# A minibinder against a DUF3892 domain-containing protein from Cystobacterineae

Target sequence: MVYITHIRLSAGGTTLKHITDLYWHNPQTGESGASPRANMVDWIDRGGDARVKDQQGEVKVEVVRDQPPYLRTVANGRTTDNLLSLPRF

Starting binder sequence: SQTRDAIRTTTLDIIFTRRSIIEQLKKGKPGAKKLIKRLIKRLIRKTKKLIKLLKLLAAGAENDGDEELQAQVAAVAAEDKGDQSANPPAA

In silico complex, binder last:
């Protein structure tokens, strides 16, 4: 399980589809790193658990099957702004 | 630029590695000493990596106009690529 802490967007990009890289932290191992979106999508597809954490709780990161696939956060069956609200790197 | 992206990523690697060391020291669990030693080694490697990247930036590797400098940036950025199966793969 990893927490997404930072996102990188393509130049001029403002939407979830423009996220190119994600920085993550594993609280169990103390490990962290940056991954391209495609690698994060593939890892989640293989059973990886990615979340975004704030002061009020955690939301799960899910894959949206578009072309190319991208990532969103979902709470109560609805897309949320947790990813786009993260600091950039 | 590729150089600035590598600097930002390596800076976060250092920040989170230091946070992980501090958290493991606070927990004091058995076996934490091995993890802390591994994290300290990682911190040293990432610090050396950051110094290399900053020297390349100072040498003018901010843009893609110098193929030799950009190749040196790519080589430094490729150091310490992730090898953990429990985590998302690095580039």
């Amino acid at each position: 399980m990893v927490y997404i802490t930072h996102i990188r967007l393509s130049a001029g990009g403002t939407t979830l589809k423009h996220i190119t890289d994600l920085y993550w932290h594993n609280p169990q191992t103390g490990e962290s790193g940056a991954s391209p979106r495609a690698n994060m999508v593939d890892w989640i597809d293989r059973g990886g658990d990615a979340r975004v954490k704030d002061q009020q709780g955690e939301v799960k990161v899910e894959v949206v099957r578009d072309q190319p696939p991208y990532l969103r956060t979902v709470a109560n069956g609805r897309t949320t702004d947790n990813l786009l609200s993260l600091p950039r790197f | 630029s590729q150089t600035r992206d590598a600097i930002r990523t390596t800076t976060l690697d250092i920040i989170f590695t230091r946070r992980s060391i501090i958290e493991q020291l606070k927990k004091g669990k058995p076996g934490a000493k091995k993890l802390i030693k591994r994290l300290i080694k990682r911190l040293i490697r990432k610090t050396k990596k950051l110094i290399k990247l900053l020297k390349l930036l100072a040498a003018g590797a901010e843009n893609d106009g110098d193929e030799e400098l950009q190749a040196q940036v790519a080589a430094v950025a490729a150091e310490d690529k992730g090898d953990q199966s429990a985590n998302p793969p690095a580039a």

The site lay mostly on the target's strands. Helix 1 of the 91-residue binder ran from target Arg8 and Phe89, across His6, Tyr23 and His25, to Gly30, while helix 2 reached target Ser32. The binder's C-terminal tail covered a second patch around target Trp24, Glu31, Asn39 and Trp43.

All structures and binding effects described here were predicted by computation, not measured in a laboratory. Each design was made from the best one so far, called the template.

## Helix 2 and the central patch

With Leu39→His in binder helix 2, predicted binding was stronger. Leucine had only grazed target Gly30, whereas histidine packed against it, perhaps because a flat ring lies well on the backbone that glycine leaves exposed. Binder Gln84 lost its hydrogen bond to target Glu31, but this design became the template.

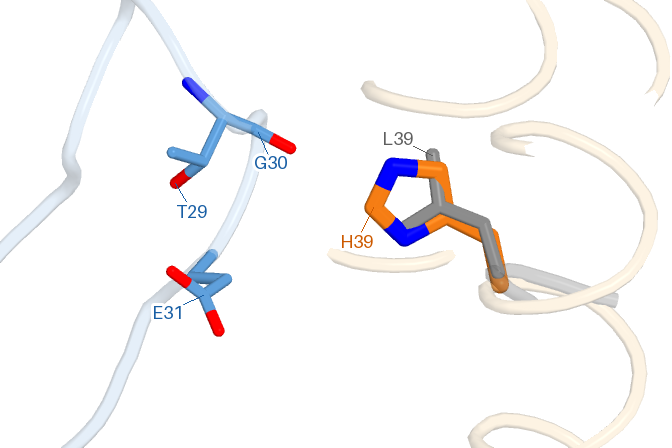
Binder Leu39→His, with the old side chain in gray, the new one in orange, and target Thr29, Gly30 and Glu31 in blue. Dashes in these pictures mark polar contacts in a single prediction; the description keeps to bonds found in a majority of the models.

Phe16→Tyr in helix 1, together with Ala90→Gln in the tail, came out ahead in the prediction. Tyrosine kept the ring's contacts with target Thr5, His6, Tyr23 and His25, though not Ser32. Gln90 gave up a backbone hydrogen bond to target Asn39 for glancing contacts, and binder Asp13 stopped packing against target Tyr23. These changes did not explain the gain or show which mutation produced it. Both were carried forward.

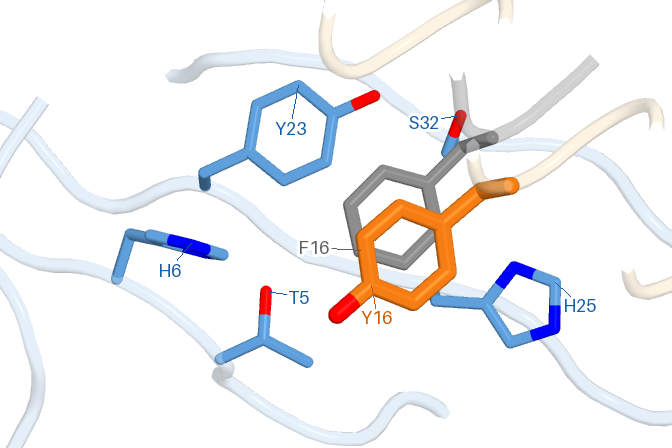
Binder Phe16→Tyr among target Thr5, His6, Tyr23, His25 and Ser32.

## Helix 1 at target Tyr23, Arg8 and Phe89

The Asp13→Tyr design was predicted to bind far worse. Aspartate had hydrogen-bonded to target Tyr23, but the binder now shifted, and the new ring lay against target Arg46. Binder Asp5 lost its salt bridge to target Arg8, and binder Leu12 left target His6. The bulky ring probably could not take over the short side chain's polar role.

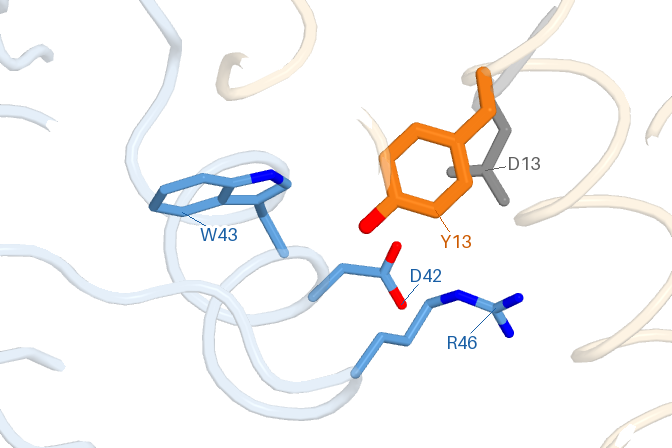
Binder Asp13→Tyr near target Asp42, Trp43 and Arg46, with the old binder overlaid on the new pose.

Asp5→Gln left predicted binding about the same, and the template was retained. The neutral glutamine still rested against target Arg8 without the salt bridge, while the binder's own Arg8 came close to that like charge. The salt bridge therefore seemed dispensable.

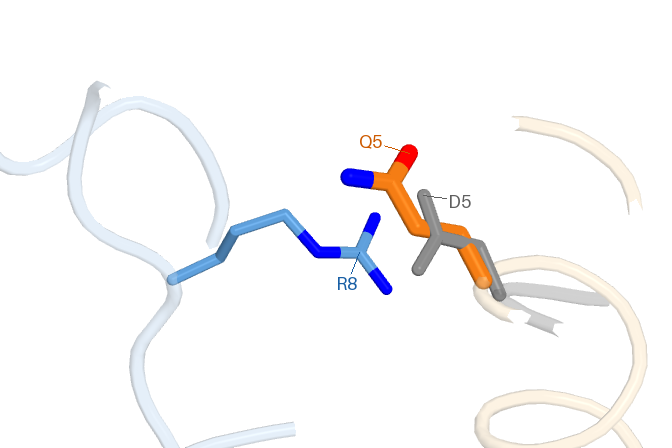
Binder Asp5→Gln beside target Arg8.

Binder Arg8→His came out behind in the prediction. Both side chains packed against target Phe89, so the contacts offered no clear reason for the loss.

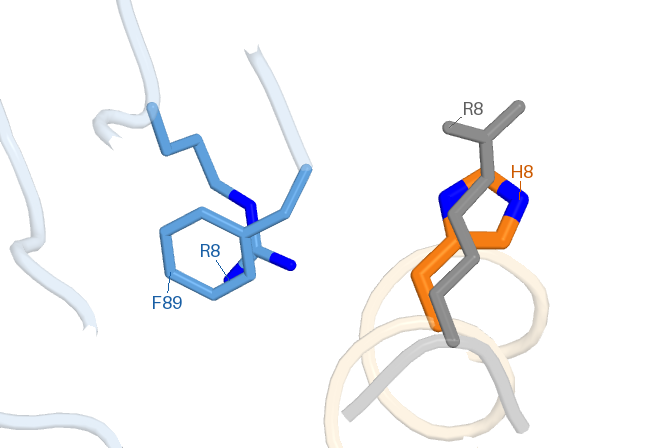
Binder Arg8→His with target Arg8 and Phe89.

## The tail at target Trp43

Predicted binding was much weaker with binder Pro89→Glu. Glutamate preserved the backbone hydrogen bonds to target Ser35 and Asn39 but lost proline's contact with Trp43, and binder Pro88 lost its backbone bond to target Ser35. A flexible, charged side chain was probably a poor substitute for a rigid, nonpolar ring against tryptophan.

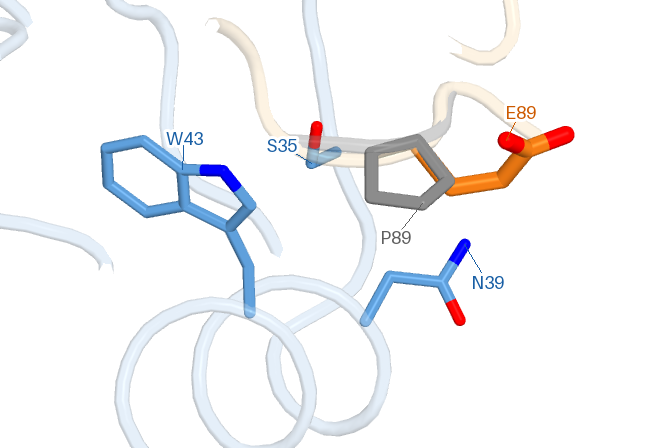
Binder Pro89→Glu with target Ser35, Asn39 and Trp43.

## Helix 1 along the strands

Thr9→Ile combined with Tyr16→Leu fell far behind in the prediction. Threonine had only brushed the target in this template, and Ile9 gained a backbone hydrogen bond to target Tyr23 as binder Leu12 lost its own. Leu16 reached only target Tyr23, giving up Thr5, His6 and His25. Removing the ring was a plausible cause, although the pair did not isolate it.

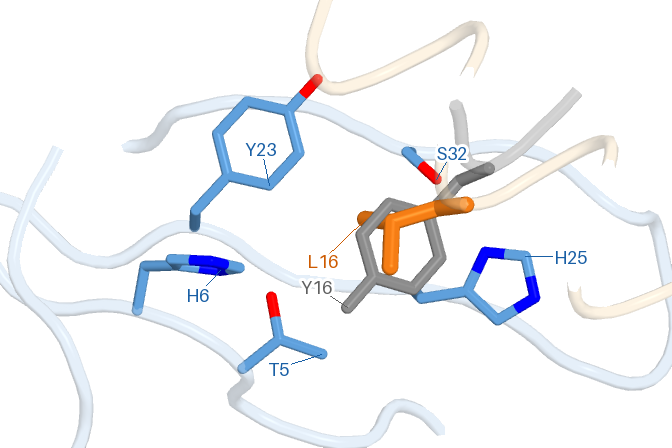
Binder Tyr16→Leu among target Thr5, His6, Tyr23, His25 and Ser32.

On its own, Tyr16→Met made predicted binding much weaker. Methionine found no stable contact with the target, and binder Ser20 and His39 lost their respective hydrogen bond and packing at target Gly30. This suggested that a broad aromatic ring at position 16 helped seat the surrounding interface in a way a flexible hydrophobic chain could not.

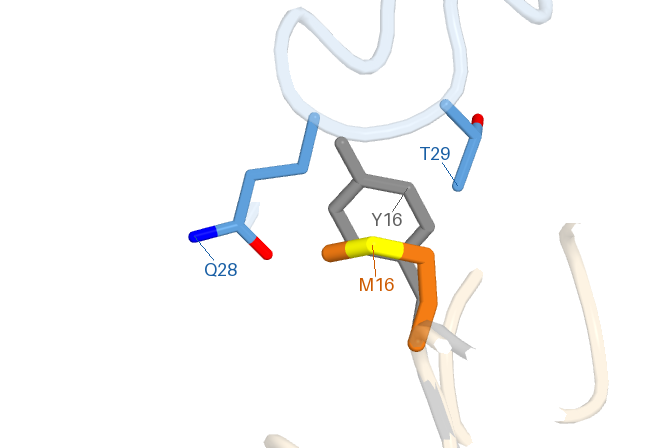
Binder Tyr16→Met near target Gln28 and Thr29, with the old binder overlaid on the new pose.

A design carrying Ser20→Gln was predicted to bind much worse. Serine had hydrogen-bonded to the backbone of target Gly30, whereas the longer glutamine bonded to and lay against target His25. The new contacts apparently did not make up for a small side chain's close approach to the backbone.

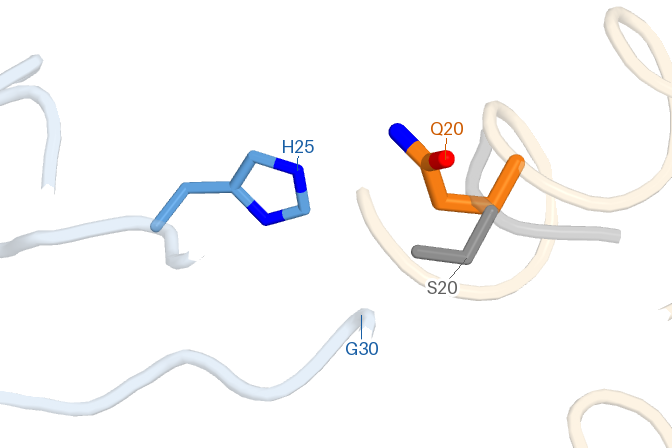
Binder Ser20→Gln with target His25 and Gly30.

Asp13→Glu came out far behind in the prediction. Glutamate kept the charge and the backbone hydrogen bond to target Tyr23, but its side chain packed against that residue instead of bonding to it. Binder Leu12 also lost its backbone bond there, although binder Tyr16 gained a hydrogen bond to target Thr5. One extra methylene seemed enough to misplace the carboxylate.

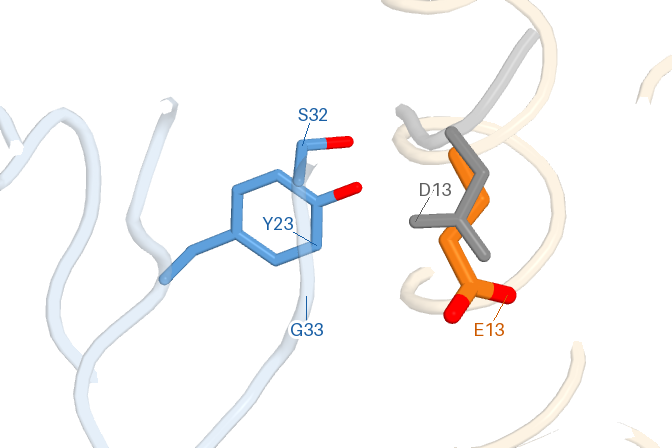
Binder Asp13→Glu with target Tyr23, Ser32 and Gly33.

When Leu12→Thr and Ser20→Gly were made together, predicted binding was far weaker. In the template, leucine had sat among target His6, Tyr23 and Phe89, and serine had bonded to target Gly30. The new binder could not be placed reliably. Lost hydrophobic bulk, a missing hydroxyl at position 20 or a less stable helix could each have contributed.

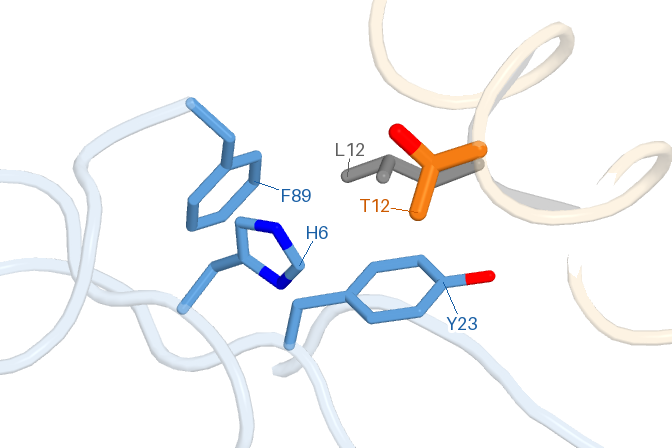
Binder Leu12→Thr overlaid on the template's pose, with target His6, Tyr23 and Phe89.

With Asp5→Glu, the binder was predicted to bind worse. The salt bridge to target Arg8 survived, but the packing against it did not. Elsewhere, binder Thr9 gained contact with target Phe89 and binder Ser20 lost its bond to target Gly30. Taken with the tolerated glutamine, this suggested that fit mattered more than charge at position 5.

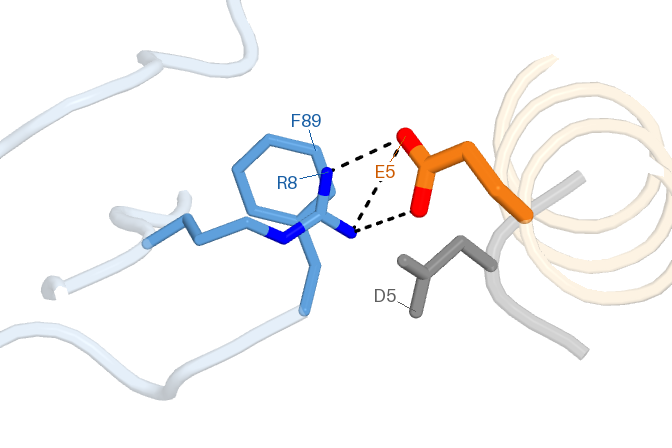
Binder Asp5→Glu with target Arg8 and Phe89.

Thr9→Trp plus Leu12→Val gave much weaker predicted binding. A large ring replaced a lightly touching threonine, while a shorter, branched side chain replaced the leucine that had reached target His6, Tyr23 and Phe89. No trustworthy pose emerged, so crowding at one position and a gap at the other remained only possibilities.

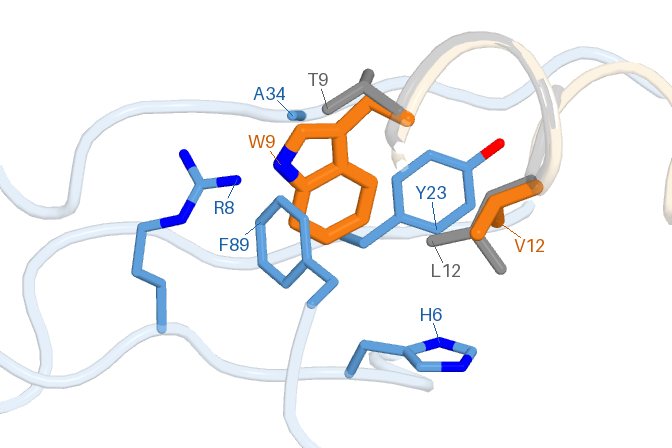
Binder Thr9→Trp and Leu12→Val overlaid on the template's pose, with target His6, Arg8, Tyr23, Ala34 and Phe89.

The pairing of Asp13→Phe and Ser20→Tyr was predicted to bind far worse. Aromatic rings replaced the short hydrogen-bonding partners of target Tyr23 and Gly30. The modelled placement was too uncertain to interpret, but the outcome agreed with the earlier enlargements at each position.

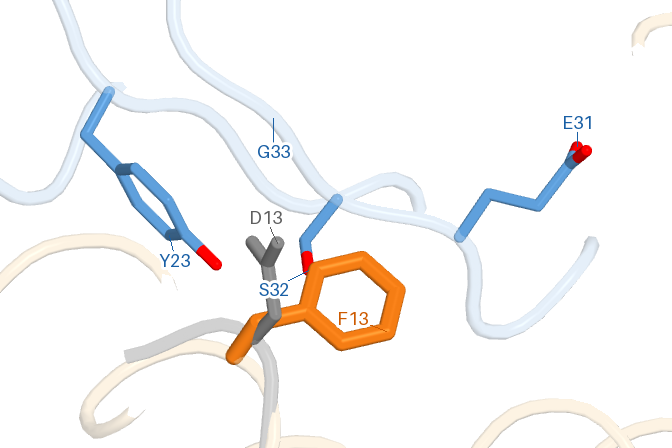
Binder Asp13→Phe overlaid on the template's pose, with target Tyr23, Glu31, Ser32 and Gly33.

## The tail and helix 1 around target Trp24 and Tyr23

Pro88→Ser came out far ahead in the prediction. Proline had packed against target Val2, Trp24, Met40 and Trp43. Serine stayed against Trp24 and hydrogen-bonded to target Asn26 and Glu31, taking over the role of binder Asn87, while binder Pro89 now occupied the hydrophobic patch. New hydrogen bonds also joined binder Ser85 to target Glu31 and binder Arg42 to target Ser32. The tail appeared to have slid by one residue, improving its polar contacts while keeping a proline on the tryptophans. This design became the template.

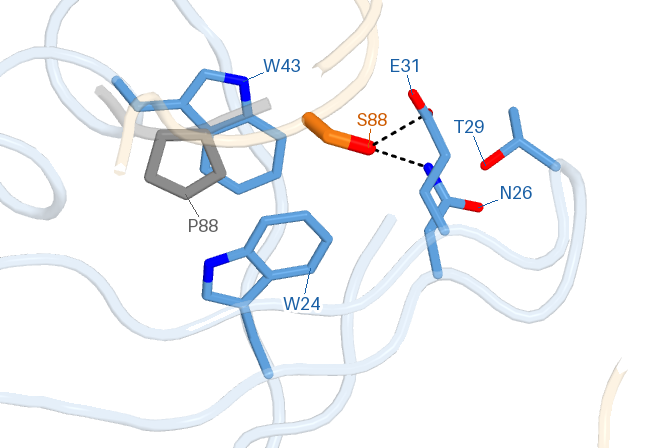
Binder Pro88→Ser near target Trp24, Asn26, Thr29, Glu31 and Trp43, with the old binder overlaid on the new pose.

Predicted binding became much weaker with Asp13→Gly and Tyr16→Phe. Glycine retained only the backbone bond to target Tyr23, and phenylalanine kept the ring's contacts except target Ser32, which tyrosine touched in this template. The start of helix 1 also lost contacts with target Arg8 and Phe89. Glycine, which tends to loosen helices, was the likelier cause, though neither mutation was tested alone.

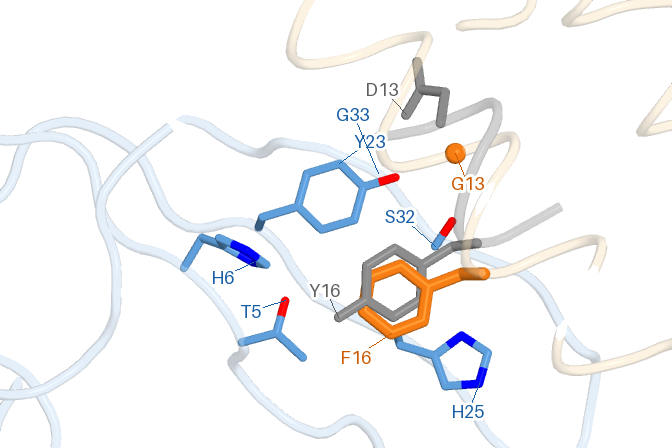
Binder Tyr16→Phe and Asp13→Gly with target Thr5, His6, Tyr23, His25, Ser32 and Gly33.

Gln84→Val with Gln90→Ala came out roughly level in the prediction and was not adopted. Valine lay against target Trp24 as glutamine had. Ala90 kept the backbone bond to target Ser35 and exchanged the one to Asn39 for packing. Neither glutamine side chain appeared essential, unless opposing effects cancelled.

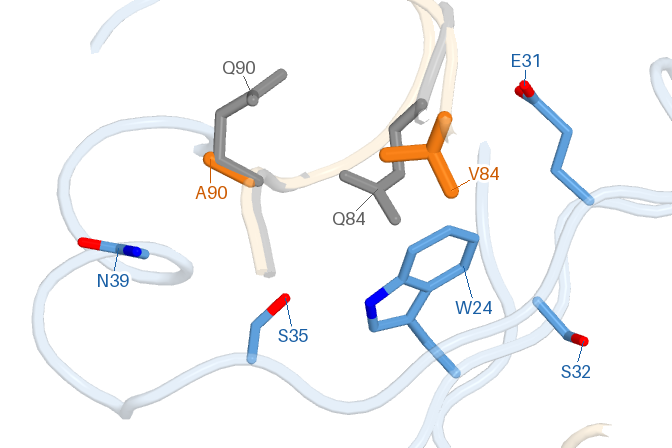
Binder Gln90→Ala and Gln84→Val with target Trp24, Glu31, Ser32, Ser35 and Asn39.

## The whole interface

The best design carried Phe16→Tyr, Leu39→His, Pro88→Ser and Ala90→Gln. It was predicted to bind far better than the starting binder, and its interface was modelled with confidence.

Final binder sequence: SQTRDAIRTTTLDIIYTRRSIIEQLKKGKPGAKKLIKRHIKRLIRKTKKLIKLLKLLAAGAENDGDEELQAQVAAVAAEDKGDQSANSPQA

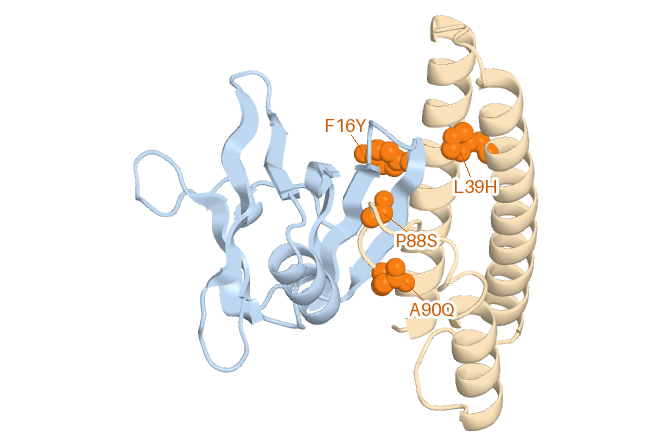
The final complex, with the target in pale blue, the binder in pale orange and side chains that differ from the start as orange spheres.

On helix 1, the predictions favored an aromatic ring at position 16 over target Thr5, His6, Tyr23 and His25, flanked by short hydrogen-bonding residues: Asp13 for target Tyr23 and Ser20 for target Gly30. They also favored keeping binder Arg8 and Leu12 against target Phe89, although Leu12 was changed only alongside other residues. Position 5 accepted aspartate or glutamine against target Arg8.

Elsewhere they favored histidine at binder position 39 against target Gly30, serine at 88 for target Asn26 and Glu31, and proline at 89 against the target's tryptophans. The changes to avoid, by these predictions, were larger side chains at 13 or 20, aliphatic ones at 16, histidine at 8, and glutamate at 5 or 89.